Scientist: The target is acyl carrier protein from Streptomyces: MSSSSAQVSALLVNRFGVEADEIQAGTRMSDLDLDSLALVEFTLVAEQEFGVKLSDEEVSPENTVEEIAGLIDAKIAGDKALR

The starting binder is this nanobody: QVQLVESGGGLVQAGGSLTLSCVASGRTFSIEVMGWFRQAPGKEREFVAAILLSYGITNYADSVKGRFTISRDDAKNTVYLQMNSLKPEETAVYYCAAAKYFRHSSREETYQYWGQGTQVTVSS

The predicted pose of the binder on its target:
């Protein structure tokens, strides 16, 4: 089971003031009313939390929370495979 | 908690420049965003500028873009607002604000901590 989805949700709740019930299947970042500054902060915190690199092209308002978690999982798996 | 103290306000001629300062004290390491708002007599308080403290990225109200610059001095827990080419309609009380977390940097309700304000008067 990927815990990145739960960790991404917790990040949004704890650092961005999102309520847990706002995050459902298909919830987009834009549904959470995050502006460009908040998305930058999210990307920086997520990079630190998960030890991955995230570009502005990979994280956009149209992405769902689950899509971002899946991207993070793929990057973690890819990094381990290159070792 | 966090305390914010503004300074640098005053009287300036139209077309002139002024720099505001906001010094943060207390538990400041948890602050993620700081911003400036202003309230002219008889008007609602409006957003001016914000800065993301972790990365230095900024957001400006359209009416001030190109004329105002928000910046920070991490060593002094201080945020500045450089205001150039000032217009009489920018006469207002300017407030510094800070938040521990935020979704939208231009929304007044985002900010948990507020200064007392500093008066800026731009004479025509």
């Amino acid at each position: 089971m990927s815990s990145s989805s739960a960790q991404v949700s917790a990040l949004l709740v704890n650092r961005f003031g999102v309520e847990a019930d706002e995050i459902q299947a298909g919830t987009r970042m834009s549904d959470l009313d995050l502006d460009s500054l908040a998305l930058v902060e999210f990307t920086l915190v997520a990079e630190q939390e998960f030890g991955v690199k995230l570009s502005d092209e990979e994280v956009s308002p149209e992405n769902t929370v689950e899509e971002i978690a899946g991207l993070i999982d793929a990057k973690i798996a890819g990094d381990k495979a290159l070792r | 908690q966090v305390q914010l103290v503004e300074s640098g306000g005053g009287l300036v001629q139209a077309g002139g420049s002024l720099t505001l300062s906001c010094v943060a004290s207390g538990r400041t390491f948890s602050i993620e965003v700081m911003g400036w708002f202003r309230q002219a007599p008889g008007k609602e308080r409006e957003f001016v500028a914000a800065i993301l403290l972790s990365y230095g990225i900024t957001n400006y109200a359209d009416s001030v873009k190109g004329r105002f610059t928000i910046s920070r001095d991490d060593a002094k827990n201080t945020v500045y607002l450089q205001m150039n080419s000032l217009k009489p309609e920018e006469t207002a009380v300017y407030y510094c604000a800070a938040a521990k977390y935020f979704r939208h940097s231009s929304r007044e309700e985002t900010y948990q901590y507020w200064g007392q304000g500093t008066q800026v008067t731009v004479s025509s």

Colleague: Every structure and binding outcome here is a computed prediction, not a measurement.

Scientist: Numbering each chain sequentially, what about aspartate in place of the binder's Thr58, a CDR2 residue that grazes the target's Leu37?

Colleague: Predicted binding is about the same. Aspartate also just brushes Leu37, so the position seems peripheral. The starting design remains the reference for comparison.

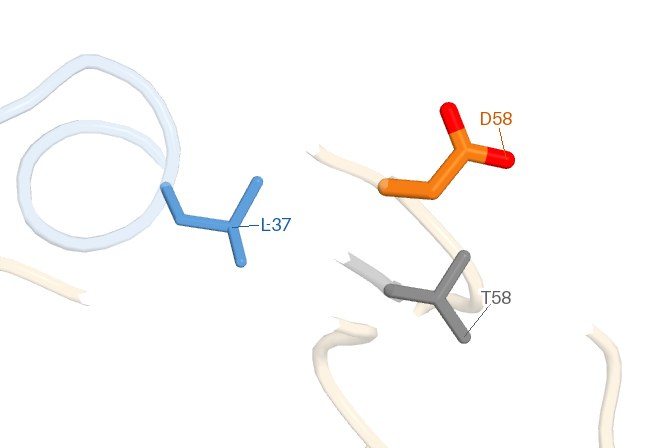
Aspartate in place of Thr58 near Leu37, with the old side chain gray, the new one orange and target residues blue. Here and below, any dashes link polar atoms that lie close in one sampled model; the text goes by what most predictions agree on, which may be fewer bonds.

Scientist: And arginine in place of Ser105 in CDR3? The serine hydrogen-bonds to the target's Asp35, through both backbone and side chain, and rests against Leu37.

Colleague: That is a large predicted loss, and the variant has no reliable pose. Arginine could in principle pair with aspartate, but it is probably too long for a spot suited to a small hydroxyl.

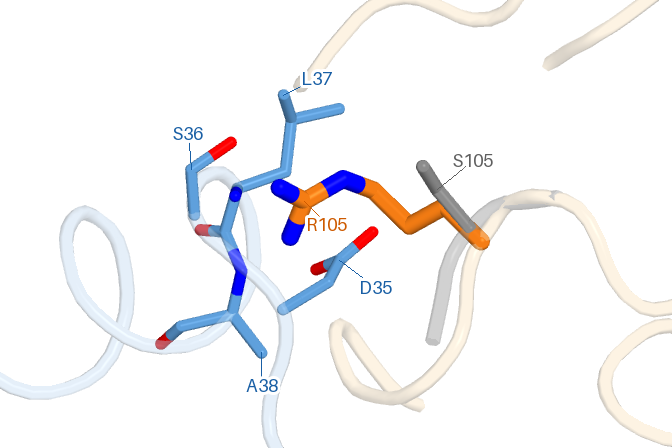
Arginine in place of Ser105, overlaid on the reference pose, with target Asp35, Ser36, Leu37 and Ala38.

Scientist: How about tyrosine in place of Phe102, whose CDR3 ring lies against the target's Leu37 and Ala38?

Colleague: It ranks lower, again with an uncertain pose. The added hydroxyl may be hard to accommodate against that nonpolar patch. Phenylalanine stays.

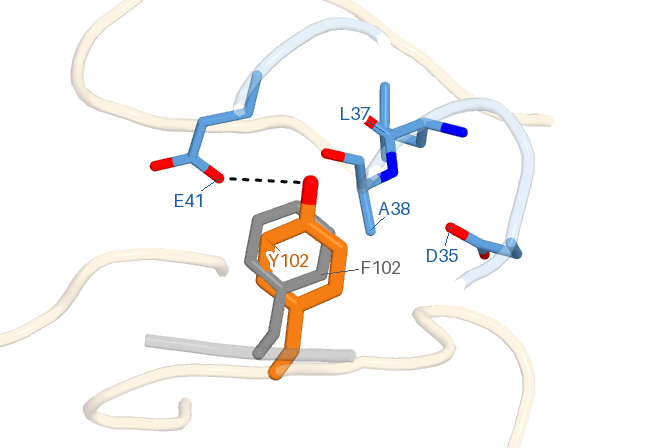
Tyrosine in place of Phe102, with target Asp35, Leu37, Ala38 and Glu41.

Scientist: Also in CDR3, what does asparagine in place of His104 do? The histidine leans on the target's Asp35.

Colleague: It brings a predicted gain and becomes the reference. Asparagine keeps the Asp35 contact and also touches and hydrogen-bonds to the target's Asp33, though the binder's Ser105 stops packing against Leu37. The compact amide seems better placed to donate a hydrogen bond to this acidic loop.

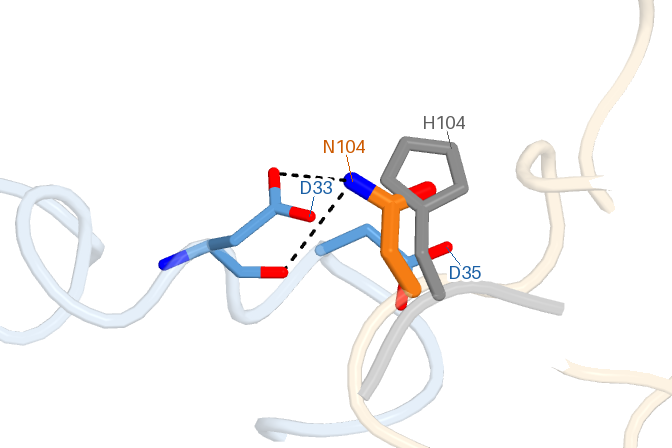
Asparagine in place of His104, with target Asp33 and Asp35.

Scientist: In CDR1, Glu32 forms a salt bridge with the target's Arg15 but sits against the like-charged Glu41. What about isoleucine in place of Glu32?

Colleague: The two come out roughly level, so glutamate stays for now. Isoleucine still contacts Glu41. Losing an attraction and a repulsion together may simply cancel out.

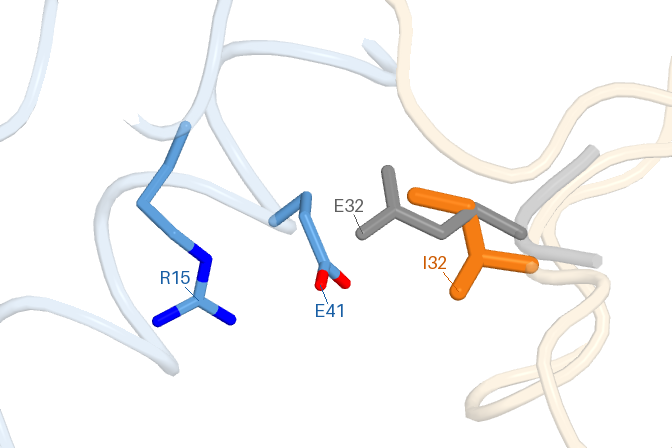
Isoleucine in place of Glu32, with target Arg15 and Glu41.

Scientist: And lysine in place of Tyr55, the CDR2 residue lying against the target's Leu44?

Colleague: Predicted binding is stronger, and this variant is the new reference. Lysine touches the target's Val40 as well as Leu44. Its flexible hydrocarbon stem may fit that helix better than a ring does. Positive charge could also suit this acidic target, although no salt bridge appears.

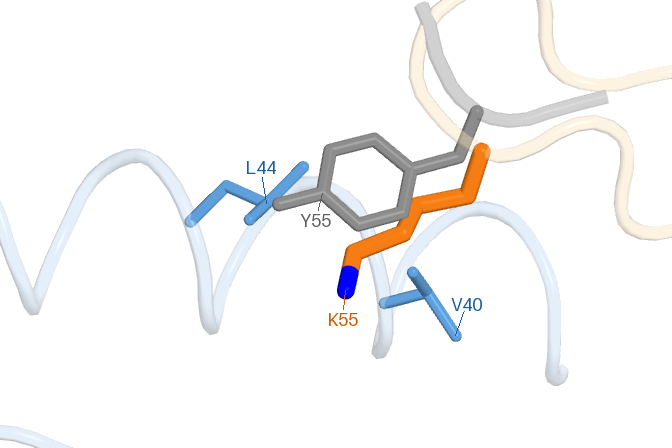
Lysine in place of Tyr55, with target Val40 and Leu44.

Scientist: What of serine in place of Glu109, a CDR3 residue with no consistent target contact?

Colleague: The prediction hardly moves, and the mutation is left out. Serine makes no lasting contact either. The binder's Phe102 now touches the target's Glu41, without evident benefit.

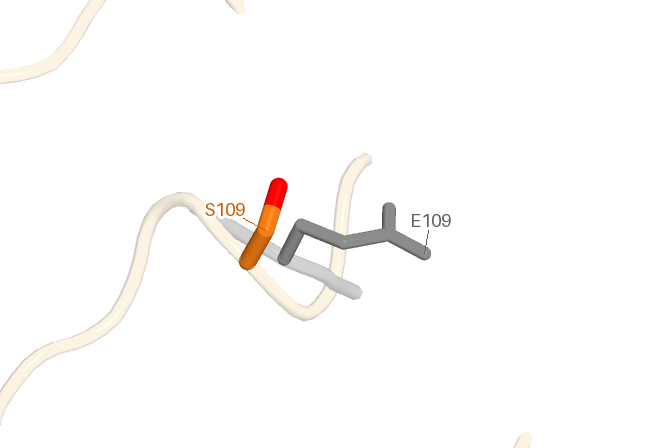
Serine in place of Glu109, with no target residue near enough to draw.

Scientist: Suppose we combine isoleucine in place of Glu32, isoleucine in place of Lys100, arginine in place of Tyr101 and valine in place of Phe102. Glu32 sits by the target's Arg15 and Glu41, Lys100 has no stable partner, Tyr101 touches Arg15, and Phe102 covers Leu37 and Ala38.

Colleague: This variant comes out ahead in the prediction, and all four mutations enter the reference. Ile32 meets Glu41, Ile100 stays out of contact, Arg101 lies against Arg15, and Val102 touches Ala38 and Glu41. The binder's Val33 now reaches Leu37, while its Asn59 loses packing there and its Ser54 loses a hydrogen bond to Glu41.

Scientist: Which mutation is responsible?

Colleague: None can be singled out, and Ile32 alone was neutral. Smaller nonpolar side chains may let the loops settle differently against the helix, or the higher net charge may help.

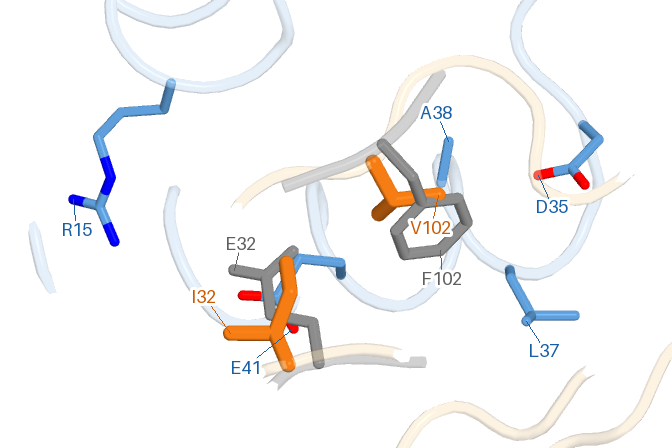
Valine in place of Phe102 and isoleucine in place of Glu32, with target Arg15, Asp35, Leu37, Ala38 and Glu41.

Scientist: Now take lysine in place of Ile32, methionine in place of Lys55, histidine in place of Asn104 and histidine in place of Arg107. On the target, Ile32 touches Glu41 and Lys55 touches Val40 and Leu44, while Asn104 hydrogen-bonds to Asp33 and CDR3's Arg107 forms a salt bridge with it.

Colleague: It scores below the reference. Lys32 only skims Glu41, and Met55 keeps the lysine's contacts. His104 loses the hydrogen bonds to Asp33, and His107 offers a hydrogen bond instead of the salt bridge. A looser hold on Asp33 would fit the earlier result at 104, but these mutations aren't separated.

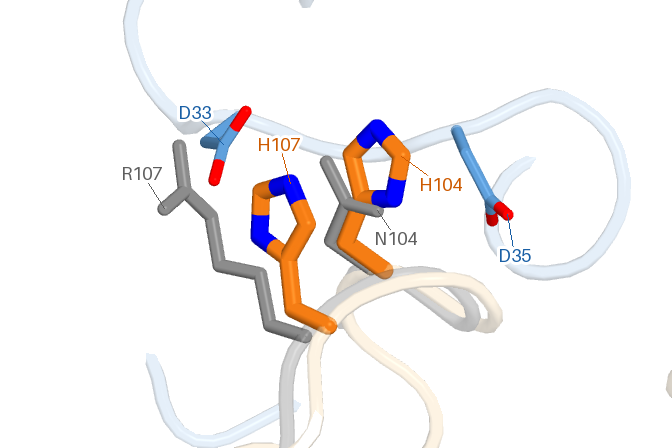
Histidine in place of both Asn104 and Arg107, with target Asp33 and Asp35.

Scientist: What about tyrosine in place of Ala50, tryptophan in place of Thr58, valine in place of Asn59 and tyrosine in place of Arg103? The first three, in CDR2, graze the target's Leu37, and Asn59 also brushes Asp35. In CDR3, Arg103 hydrogen-bonds to the backbone of the target's Gly17, Leu32 and Asp35, lies against Val18 and Leu34, and pairs with Glu22.

Colleague: Predicted binding is far weaker, with no dependable pose. Tyrosine cannot reproduce arginine's combination of reach, charge and hydrogen-bond donors, so that mutation is a suspect. Crowding at 50 is another.

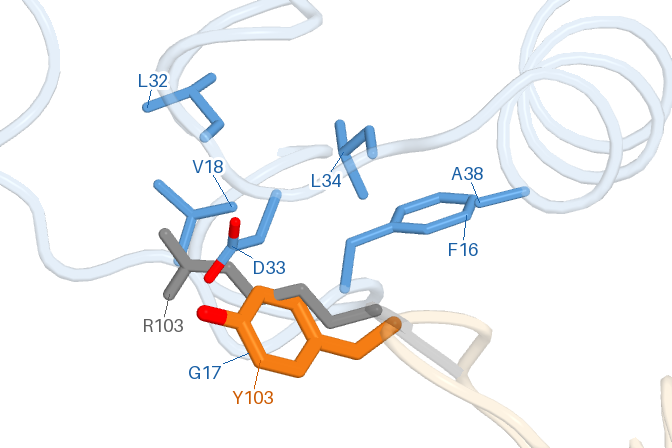
Tyrosine in place of Arg103, with target Phe16, Gly17, Val18, Leu32, Asp33, Leu34 and Ala38.

Scientist: How does arginine in place of Ile32 fare, given that the isoleucine touches the target's Glu41?

Colleague: It essentially ties, and isoleucine stays. Arginine forms a salt bridge with Glu41 but approaches the target's Arg15. This mirrors the original glutamate: either charge finds both a partner and a repelling neighbor.

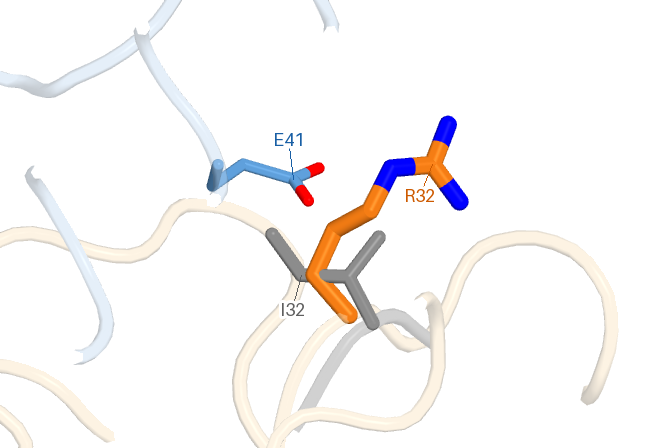
Arginine in place of Ile32, with target Glu41.

Scientist: And tyrosine in place of Thr58, at the edge of the target's Leu37?

Colleague: There is no clear predicted change, so threonine stays. The ring merely brushes the target's Ser36 and Leu37. As with aspartate, the side chain seems too peripheral to matter.

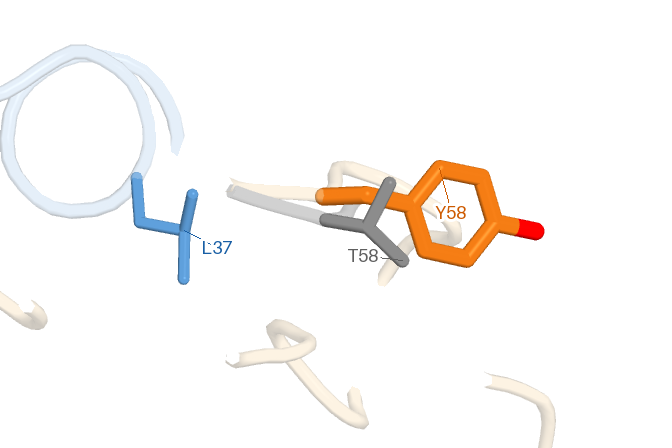
Tyrosine in place of Thr58, with target Leu37.

Scientist: Ala50 also has only slight contact with the target's Leu37. What about aspartate in place of Ala50?

Colleague: That variant ranks far lower. Aspartate still only grazes Leu37, but the binder's Val33 loses its contact there, and Asn104 loses its bond to the target's Asp33 backbone. Ser54 regains its bond to Glu41. Position 50 may be too enclosed for a larger or charged group, so light contact needn't mean freedom to mutate.

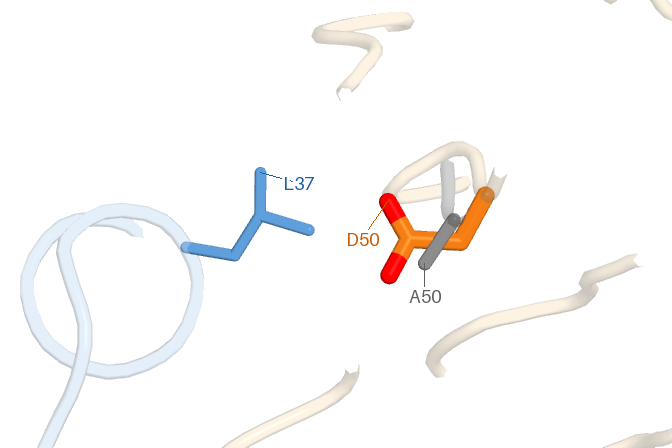
Aspartate in place of Ala50, with target Leu37.

Scientist: Consider methionine in place of Ala50, phenylalanine in place of Leu52, asparagine in place of Ser105 and lysine in place of Arg107. Ala50 skims the target's Leu37, CDR2's Leu52 sits against Leu37, Val40 and Glu41, Ser105 bonds to Asp35, and Arg107 pairs with Asp33.

Colleague: It comes out far behind in the prediction, and the pose moves. Met50 still skims Leu37, Phe52 trades Val40 for Ala38, and neither Asn105 nor Lys107 holds a target contact. Extra bulk may displace the binder from the acidic loop, though no single mutation can be blamed.

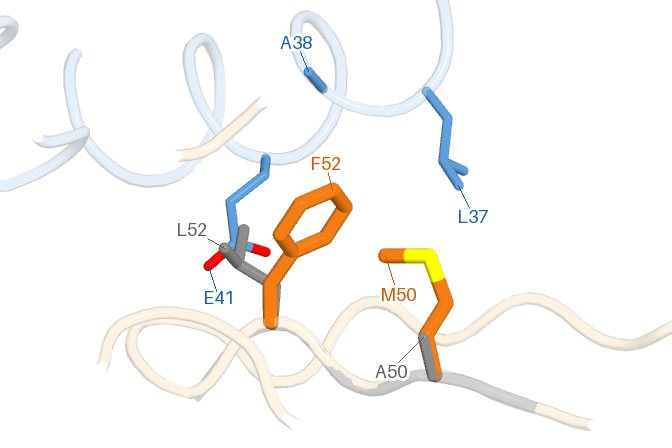
Phenylalanine in place of Leu52 and methionine in place of Ala50, with the binders overlaid beside target Leu37, Ala38 and Glu41.

Scientist: What about asparagine in place of Ser54, which in CDR2 lightly touches the target's Glu41 and Leu44?

Colleague: Predicted binding holds about steady, and serine stays. The amide makes the same faint contacts and finds no hydrogen bond.

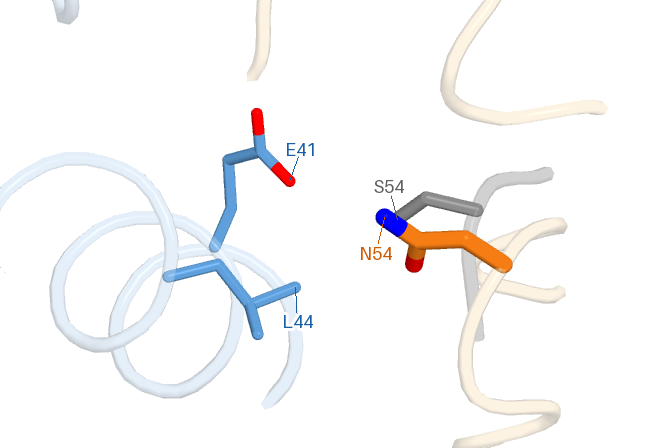
Asparagine in place of Ser54, with target Glu41 and Leu44.

Scientist: And proline in place of Glu108, a CDR3 residue without a regular target partner?

Colleague: It ranks alongside the reference and isn't kept. Proline makes no steady contact either, and the loop apparently tolerates its rigidity.

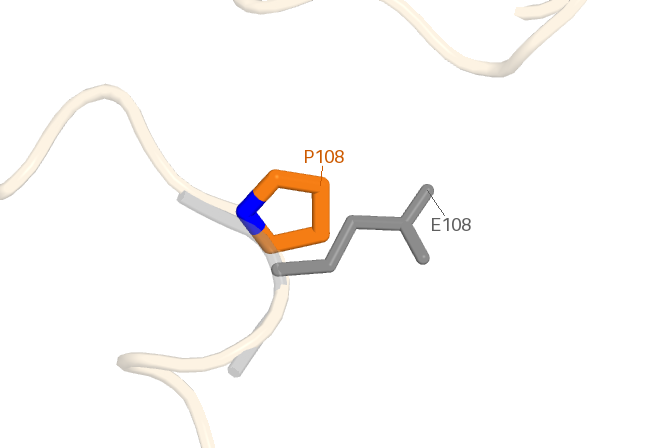
Proline in place of Glu108, with no target residue near enough to draw.

Scientist: What does leucine in place of Ser54 do, at the fringe of the target's Glu41 and Leu44?

Colleague: It scores about even, so serine remains. Leucine only brushes Leu44, suggesting this position is too far out to add useful packing.

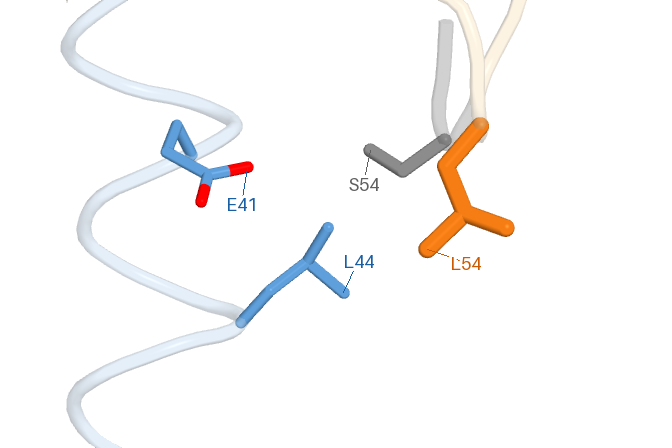
Leucine in place of Ser54, with target Glu41 and Leu44.

Scientist: Which design is best overall?

Colleague: The reference carrying Ile32, Lys55, Ile100, Arg101, Val102 and Asn104. It ranks far above the start, with a confidently predicted interface.

Its sequence is: QVQLVESGGGLVQAGGSLTLSCVASGRTFSIIVMGWFRQAPGKEREFVAAILLSKGITNYADSVKGRFTISRDDAKNTVYLQMNSLKPEETAVYYCAAAIRVRNSSREETYQYWGQGTQVTVSS

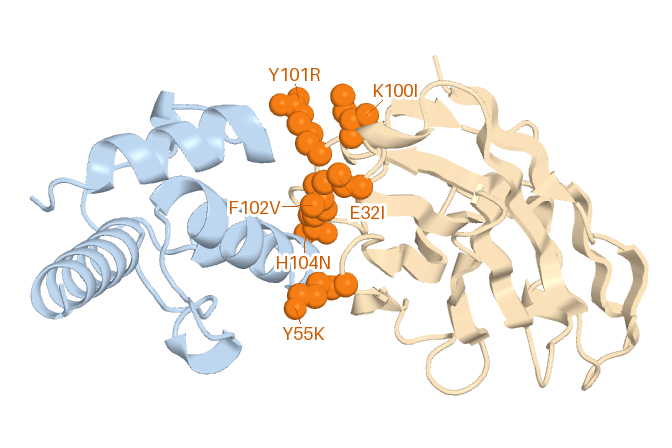
The whole final complex, target pale blue and binder pale orange, with side chains that differ from the start as orange spheres.

Scientist: So what does this target want from a binder?

Colleague: The predictions favor a polar grip on the loop holding the target's Asp33 and Asp35: an amide at binder position 104, a small hydroxyl at 105 and arginine at 107. The binder's Arg103 appears to anchor this, reaching backbone groups and the target's Glu22, though it was never changed alone.

Along the target's helix from Leu37 to Leu44, they favor aliphatic packing from the binder's Val33, Leu52, Ile57 and Val102, plus the stem of Lys55. Charge at binder position 32 offers no clear advantage, and 54, 58, 108 and 109 tolerate the changes tried. The predictions argue against tyrosine at 102, enlarging Ser105, and putting negative charge, or probably bulk, at Ala50.